# Nanobody mutants against a DUF4926 domain-containing protein

Target, a bacterial DUF4926 domain-containing protein: MNEFDVVKAKRDLSSKVFKNCIGTIVMIYEKPRLGYEVEFINEMGETIELLTVKPQDVSLYQRYSRNKF

Starting nanobody (both chains numbered sequentially, not by an antibody scheme): QVQLVESGGGPVEAGGSLRLSCAASGRTQYIKALAWFRQAPGKEREFLSVLSRLVPNASIADSVKGRFTMSRDPAKITVYLQMNGLKPEDTAVYYCAAASKPSTGKYDEEGVYDDWGQGTQVTVSS

Modelled complex:
């Protein structure tokens, strides 16, 4: 998974971010281990929470496509 | 930084239609939402509509629901505002705005938007 890919939470990740919540990878951390910083959104597309998660906590929902809004 | 350029404004008769465009350039990969606002002389800036990158349908303000629709271009970073049934009270400068930074603000609030276009004038005559 790469920066700006859209991911889906596989499980509840916080008191605000539940299973199936979607978000965008905004940063990738490689050390000390692989981690994704994800901006999770509500149904209106508004930010709920910015979380650092493990790769196993999320699945790919939609690949980033340049020049598409 | 995102640059936004509005176009399509101008004079129009009451009951007429206009289609506004907003073309985005620069660091467009960071844009999470594009919105339309307007400001009539002597009034505060009014939220009209927003499209989020990840939400297929636009949110439209109640004041223009049924007359205005917002859409996105399938091939470029551009959004449109289709305005039908125009009235003299729709006369305003129309602005495009982009939200790019993580923010807990609501999309109908000006403060959530980091970049703004120069605006395009719409003048509806009787």
């Amino acid at each position: 998974m790469n920066e700006f890919d859209v991911v889906k939470a596989k499980r509840d990740l916080s008191s605000k971010v539940f299973k199936n919540c979607i978000g965008t990878i905004v940063m990738i951390y490689e050390k000390p281990r692989l981690g994704y910083e994800v901006e999770f959104i509500n149904e209106m597309g508004e930010t709920i929470e910015l979380l650092t998660v493990k790769p196993q906590d999320v699945s790919l929902y939609q690949r980033y496509s340049r020049n598409k809004f | 930084q995102v640059q936004l350029v509005e176009s399509g404004g101008g004079p129009v008769e009451a009951g007429g239609s206009l289609r506004l465009s907003c073309a985005a350039s620069g660091r467009t990969q960071y844009i999470k939402a594009l919105a339309w606002f307007r400001q009539a002389p002597g009034k505060e800036r009014e939220f009209l509509s927003v499209l989020s990158r990840l939400v297929p349908n636009a949110s439209i303000a109640d004041s223009v629901k049924g007359r205005f629709t917002m859409s996105r271009d399938p091939a470029k970073i551009t959004v449109y505002l289709q305005m039908n049934g125009l009235k003299p009270e729709d006369t305003a400068v129309y602005y495009c705005a982009a939200a790019s930074k993580p923010s807990t603000g609501k999309y109908d609030e000006e403060g959530v938007y980091d970049d703004w276009g120069q605006g395009t004038q719409v003048t509806v005559s009787s």

All structures and binding changes here were predicted by computation, not observed in experiments.

Mutant 1. Ala33Trp replaced a CDR1 alanine that only grazed the target's Phe69. The mutation lowered predicted affinity, and the starting design remained the current lead. Trp33 packed against target Gly45 and Glu46 and hydrogen-bonded to the Met44 backbone, while binder Ser103 and Tyr107 picked up contacts with target Thr47 and Met44, respectively. However, Tyr107 lost its packing on Gly45 and its hydrogen bonds to that loop. The bulky indole probably competed for a surface that CDR3 already used.

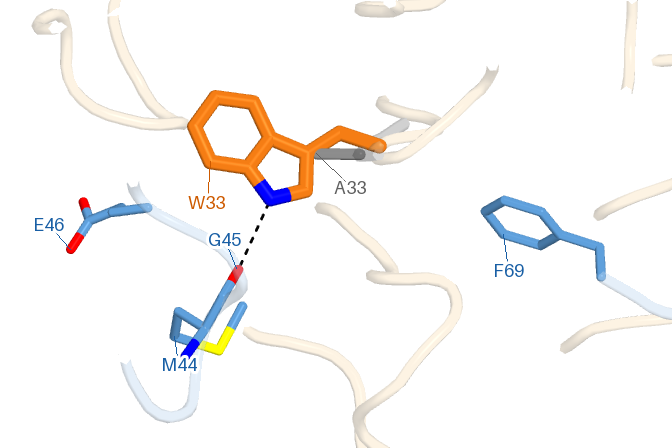
Ala33Trp near target Met44, Gly45, Glu46 and Phe69, with the old side chain in gray, the new one in orange and target residues in blue. Dashes in these pictures mark polar contacts in a single prediction; the text counts only contacts that most of the models share.

Mutant 2. Leu34Ile altered a CDR1 leucine that lay against target Phe69. In the model it seemed not to matter for binding, and it was not kept. Ile34 packed on the same ring, suggesting that a hydrophobic side chain of this size could serve with either branching pattern.

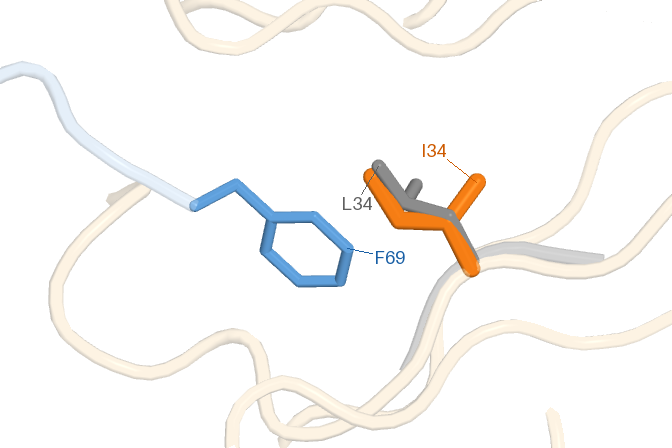
Leu34Ile beside target Phe69.

Mutant 3. Lys32Arg+Ser52Val+Ser100Thr+Tyr107Phe spanned all three CDRs. Lys32 had formed a salt bridge with target Glu39 and a hydrogen bond to Thr47, Ser52 had brushed Met44, Gly45 and Phe69, and Ser100 had no steady contact. Tyr107 had packed on and hydrogen-bonded to target Gly45 and Glu46. Predicted affinity turned out higher, and this mutant became the current lead. Arg32 kept the salt bridge and also packed on Glu39, Val52 settled against Gly45, and Thr100 stayed clear of the target. Phe107 retained the packing without the hydrogen bonds. Closer packing may have outweighed the lost polar contacts and binder Arg53's release of target Lys68 and Phe69, but no single mutation could be credited.

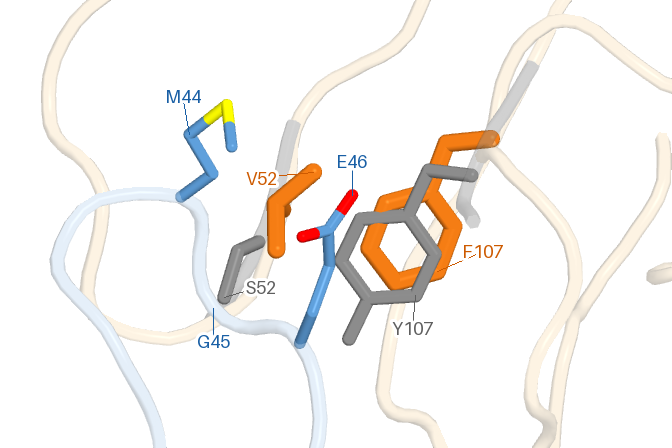
Tyr107Phe and Ser52Val with target Met44, Gly45 and Glu46.

Mutant 4. Gln29Glu put a negative charge on a CDR1 residue resting against target Phe4 and Tyr64. Bearing it, the binder was predicted to bind about as strongly as the current lead, which stayed in place. Glu29 preserved the packing and added a salt bridge to target Arg66. An exposed ion pair may gain little more than it costs to strip water from the charges.

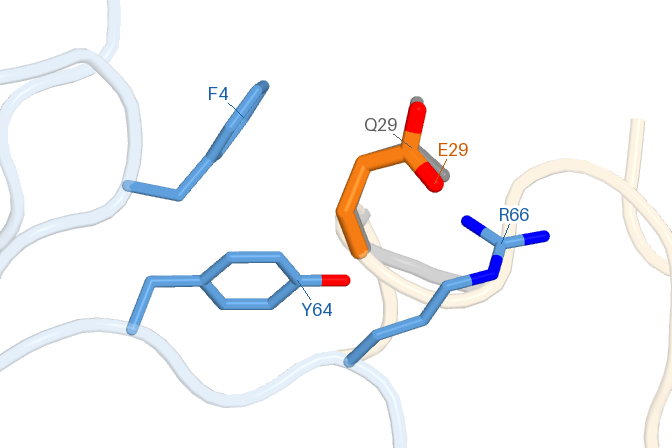
Gln29Glu among target Phe4, Tyr64 and Arg66.

Mutant 5. Arg32Thr shortened and neutralized the CDR1 side chain that packed on and paired with target Glu39. This reduced modelled affinity, so Arg32 stayed. Thr32 merely skimmed target Phe69. Binder Arg53 regained packing on Phe69 and Ser103 made a backbone hydrogen bond to target Thr47, evidently without compensating. Since lysine and arginine both reached Glu39, the position probably needed length and positive charge.

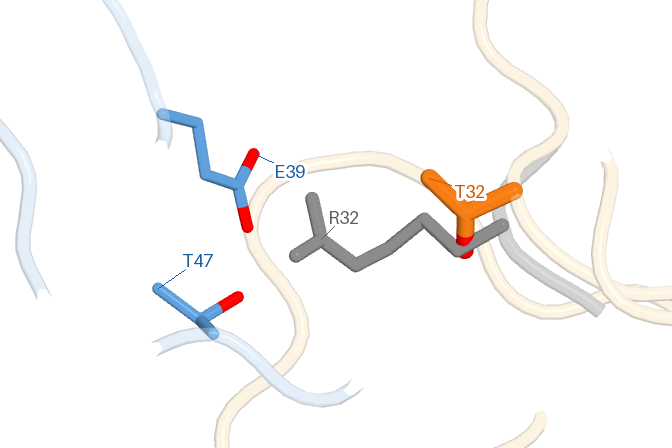
Arg32Thr with target Glu39 and Thr47.

Mutant 6. Leu34Val+Val52Tyr shrank a CDR1 residue touching target Phe69 and enlarged a CDR2 residue touching Gly45. The pair seemed to hurt predicted binding badly and was dropped. Val34 still met Phe69, as did binder Arg53, and Tyr52 covered target Met44 and Gly45. Binder Val55, however, lost its hold on Met44. The tyrosine may have crowded it out, though looser packing from the smaller Val34 could also have contributed.

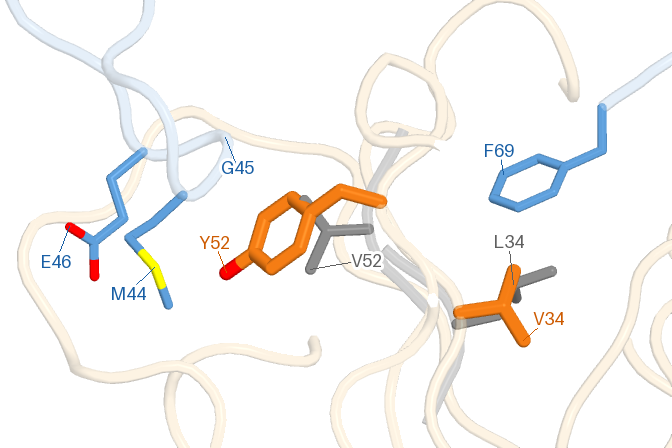
Val52Tyr and Leu34Val near target Met44, Gly45, Glu46 and Phe69.

Mutant 7. Leu51Phe+Val55Tyr introduced aromatic rings into CDR2, where Leu51 had hardly touched target Phe69 and Val55 had packed on Met44. Computed affinity came out far lower, and the current lead was retained. The model could not place this binder with confidence, so its contacts were uncertain. Either ring might have been too large for its site.

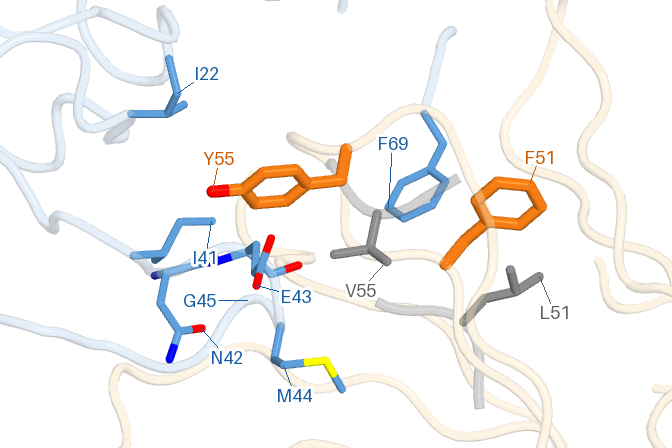
Val55Tyr and Leu51Phe with target residues including Ile41, Met44, Gly45 and Phe69.

Mutant 8. Ser103Trp+Phe107Leu changed two CDR3 residues: Ser103 had been in marginal contact with target Thr47, and Phe107 had lain across Gly45 and Glu46. With these mutations the binder's predicted strength was essentially unchanged, and neither was adopted. Leu107 made no lasting contact, while Trp103 took over Gly45 and Glu46. One ring apparently stood in for another, plausibly because glycine leaves the backbone open to a flat side chain.

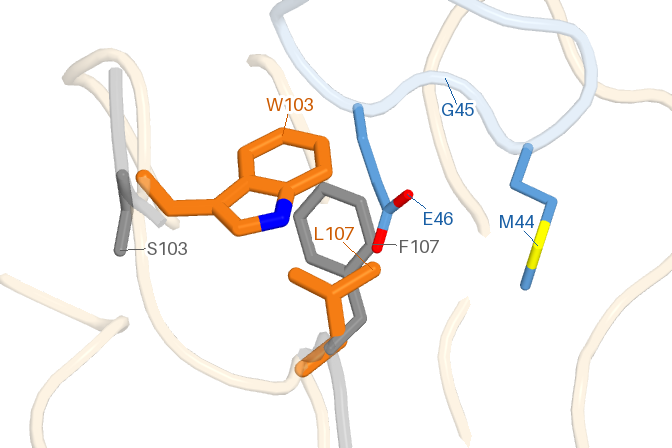
Ser103Trp and Phe107Leu at target Met44, Gly45 and Glu46.

Mutant 9. Tyr30Val+Ser103His replaced a CDR1 tyrosine packed on target Phe4 and the CDR3 serine that grazed Thr47. Together they raised predicted affinity, and the mutant became the current lead. Val30 still touched Phe4 and His103 still only grazed Thr47, so the contacts did not explain the gain or show which mutation supplied it.

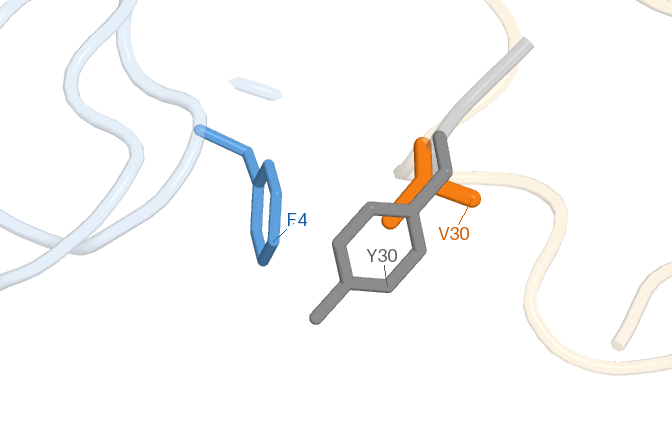
Tyr30Val beside target Phe4.

Mutant 10. Val52Ile+Pro102Lys affected the CDR2 valine on target Gly45 and a CDR3 proline packed against Glu39 and Leu50. The combination appeared to damage modelled binding severely and was set aside. No reliable binding arrangement emerged. Lysine might have looked a good partner for Glu39, but replacing proline may have loosened the loop, and the extra carbon at position 52 may also have been hard to fit.

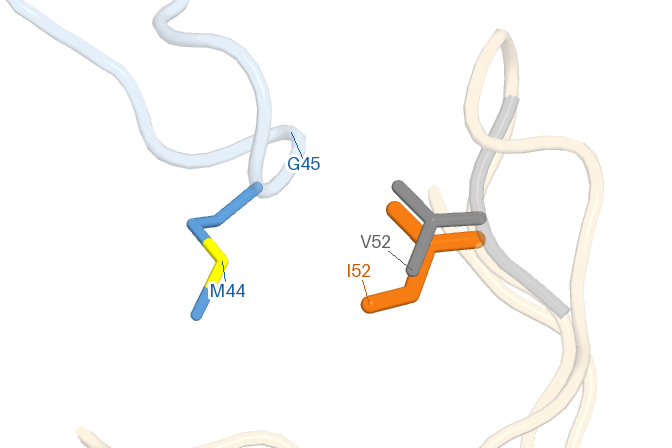
Val52Ile near target Met44 and Gly45.

Mutant 11. Lys106Leu removed a CDR3 charge that formed a salt bridge with target Glu46 in the current lead. Affinity was predicted to be much lower, so Lys106 stayed. The complex could not be modelled confidently. Leucine cannot pair with a carboxylate, which was one plausible cause, although the lysine might also have supported the loop's shape.

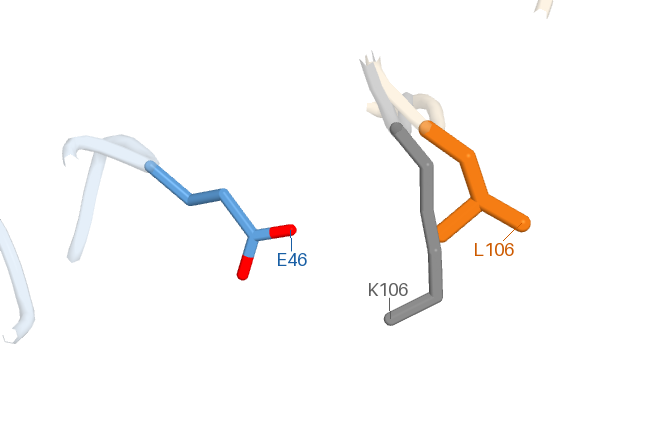
Lys106Leu, laid onto the earlier design's pose, beside target Glu46.

Mutant 12. Ile31Leu+Val55Gly+Pro102Ala+Phe107Val altered four packing residues. Ile31 had touched target Phe69, Val55 had touched Met44, Pro102 had met Glu39 and Leu50, and Phe107 had covered Gly45 and Glu46. Carrying all four, the binder was expected to bind far less strongly, and none was kept. Its position on the target was uncertain. Three mutations trimmed side chains, so a broad loss of nonpolar contact was a likely cause, but the blame could not be divided.

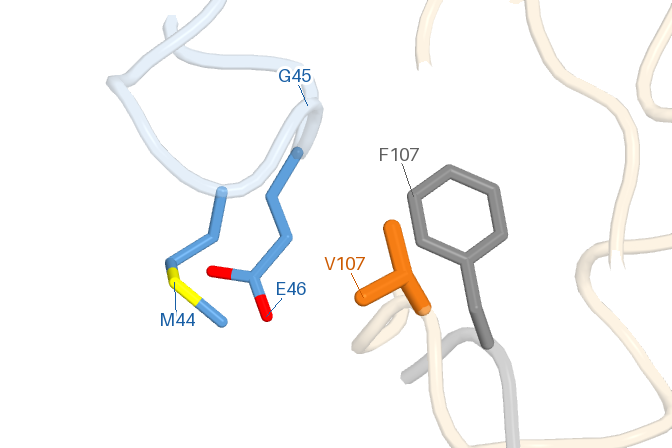
Phe107Val with target Met44, Gly45 and Glu46.

Mutant 13. Ala99Leu enlarged a CDR3 residue with no steady target contact. It raised predicted affinity greatly, and this mutant became the current lead. Leu99 did not engage the target either. Further along the loop, however, His103 formed hydrogen bonds to target Thr47 through its backbone, and Thr104 bonded to the Thr47 backbone, while Phe107 slipped off Gly45. The leucine probably acted within the binder, holding CDR3 in a shape suited to these bonds.

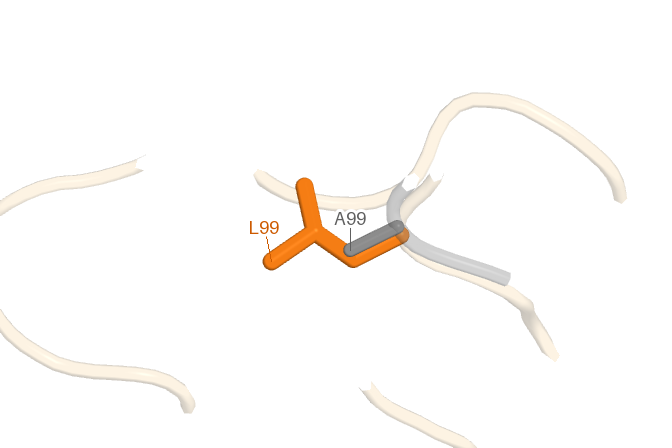
Ala99Leu, with no target residue close enough to be drawn.

Mutant 14. Leu54Gln+Gly105Leu changed a CDR2 leucine seated on target Val6 and Ile41 and a CDR3 glycine whose backbone hydrogen-bonded to Glu46. This seemed very harmful to predicted binding, and the current lead stood. Gln54 kept the packing and added a hydrogen bond to target Thr24, but Leu105 scarcely touched Glu46. Binder Val52, Val55 and Pro102 came away from target Gly45, Met44 and Thr47, respectively, although Phe107 regained Gly45. A polar amide may have suited the hydrophobic patch poorly, or the loop may have needed glycine's flexibility.

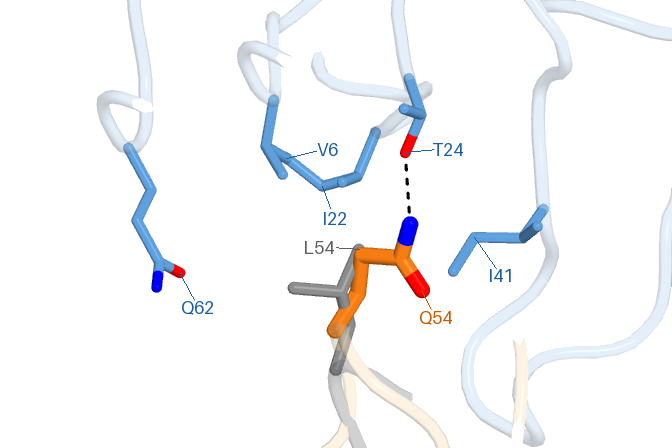
Leu54Gln among target Val6, Ile22, Thr24, Ile41 and Gln62.

Mutant 15. Thr28Trp+Arg32His+Val55Met+Thr104His involved all three CDRs. Thr28 had brushed target Arg66, Arg32 had paired with Glu39, Val55 had rested on Met44, and Thr104 had hydrogen-bonded to the Thr47 backbone. Modelled affinity ended up far lower, and the set was discarded. There was no trustworthy structure to inspect. A short, mostly neutral histidine would replace Arg32 poorly, in keeping with mutant 5, but any of the others could have contributed.

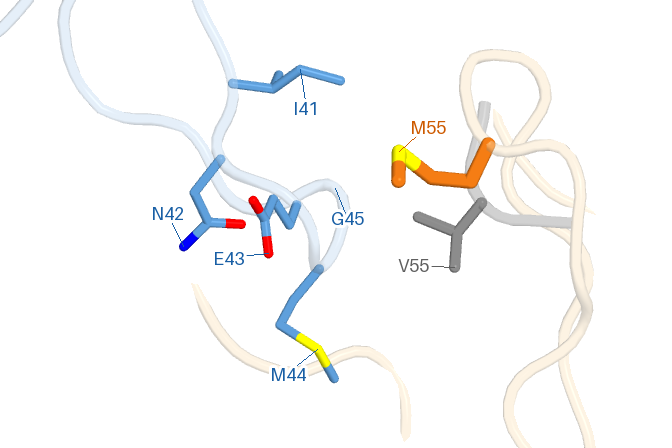
Val55Met beside the target segment from Ile41 to Gly45.

Mutant 16. Leu34Arg+Thr104Lys placed positive charges where Leu34 had packed on target Phe69 and Thr104 had bonded to the Thr47 backbone. With them, the binder was predicted to bind much more weakly, so the current lead was kept. Arg34 made no stable contact, binder Arg72 lost its hydrogen bond to Phe69, and binder Ile77 and Val79 left target Lys68 and Phe69, respectively. Lys104 packed on Thr47 without the hydrogen bond and sat near target Lys16, while Phe107 recovered its contact with Gly45. Disruption around Phe69 and repulsion between the lysines were both plausible causes.

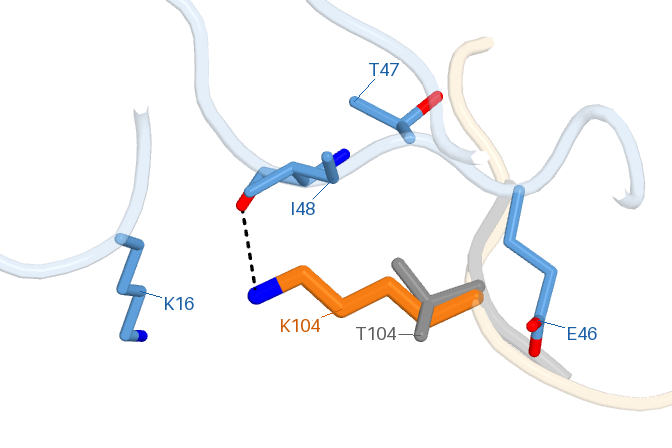
Thr104Lys with target Lys16, Glu46, Thr47 and Ile48.

Mutant 17. Ile31Arg replaced a CDR1 isoleucine packed on target Phe69. It sharply lowered predicted affinity and was not adopted. Arg31 still lay against the ring, binder Arg32 added packing on target Glu39, and binder Ile77 gained a backbone hydrogen bond to Asn67. However, binder Gln29 lost target Phe4 and Tyr64, and Arg72 lost its bond to the Phe69 backbone. The long, charged side chain probably disturbed both the hydrophobic site and the neighboring part of CDR1.

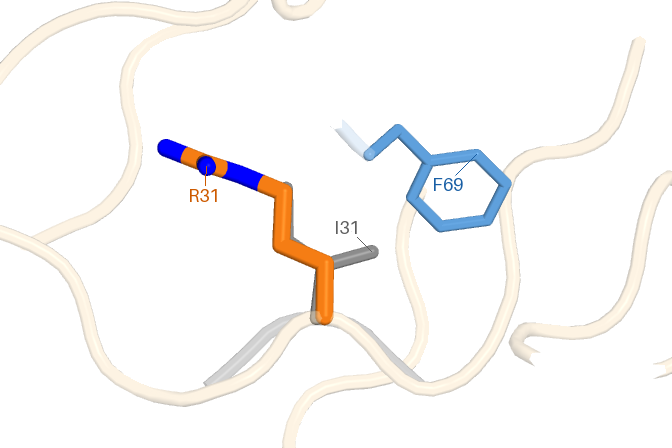
Ile31Arg beside target Phe69.

The best design overall was mutant 13, predicted to bind far more strongly than the starting nanobody. It carried Tyr30Val+Lys32Arg+Ser52Val+Ala99Leu+Ser100Thr+Ser103His+Tyr107Phe, and its interface was modelled with confidence.

Final sequence: QVQLVESGGGPVEAGGSLRLSCAASGRTQVIRALAWFRQAPGKEREFLSVLVRLVPNASIADSVKGRFTMSRDPAKITVYLQMNGLKPEDTAVYYCAALTKPHTGKFDEEGVYDDWGQGTQVTVSS

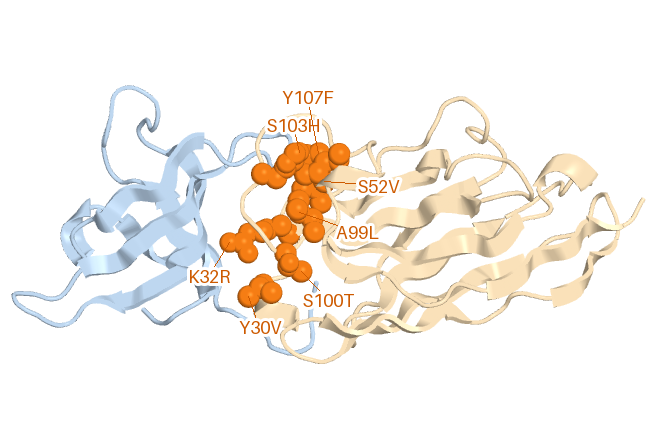
The final complex, with the target in pale blue, the binder in pale orange and side chains that differ from the start as orange spheres.

Against this target, the predictions favored a hydrophobic cradle for Phe69, built from binder Ile31 and Leu34 (or isoleucine) and framework Ile77 and Val79, with Arg72 bonding to the Phe69 backbone. They also favored a long, positive side chain at binder position 32 to meet target Glu39. In CDR2, the preferred designs had aliphatic residues: Leu54 on target Val6 and Ile41, and valines at 52 and 55 on Gly45 and Met44. Binder position 29 covered target Phe4 and Tyr64 about equally well as glutamine or glutamate.

In CDR3, the predictions favored Leu99 away from the interface, Pro102 against target Glu39, Thr47 and Leu50, hydrogen bonds from His103, Thr104 and Gly105 to target Thr47 and Glu46, and an aromatic ring on Glu46. Lys106 was better kept than changed to leucine, although its salt bridge was not among the final contacts.

The clearest things to avoid, by these predictions, were tryptophan at binder position 33, arginine at 31 and a short, neutral residue at 32. Mutants with larger residues at 52 or 55, a charge at 34 or 104, or replacements for Leu54, Pro102 or Gly105 also fared poorly, though only ever in combination. A new contact offered little when it came at the cost of established ones.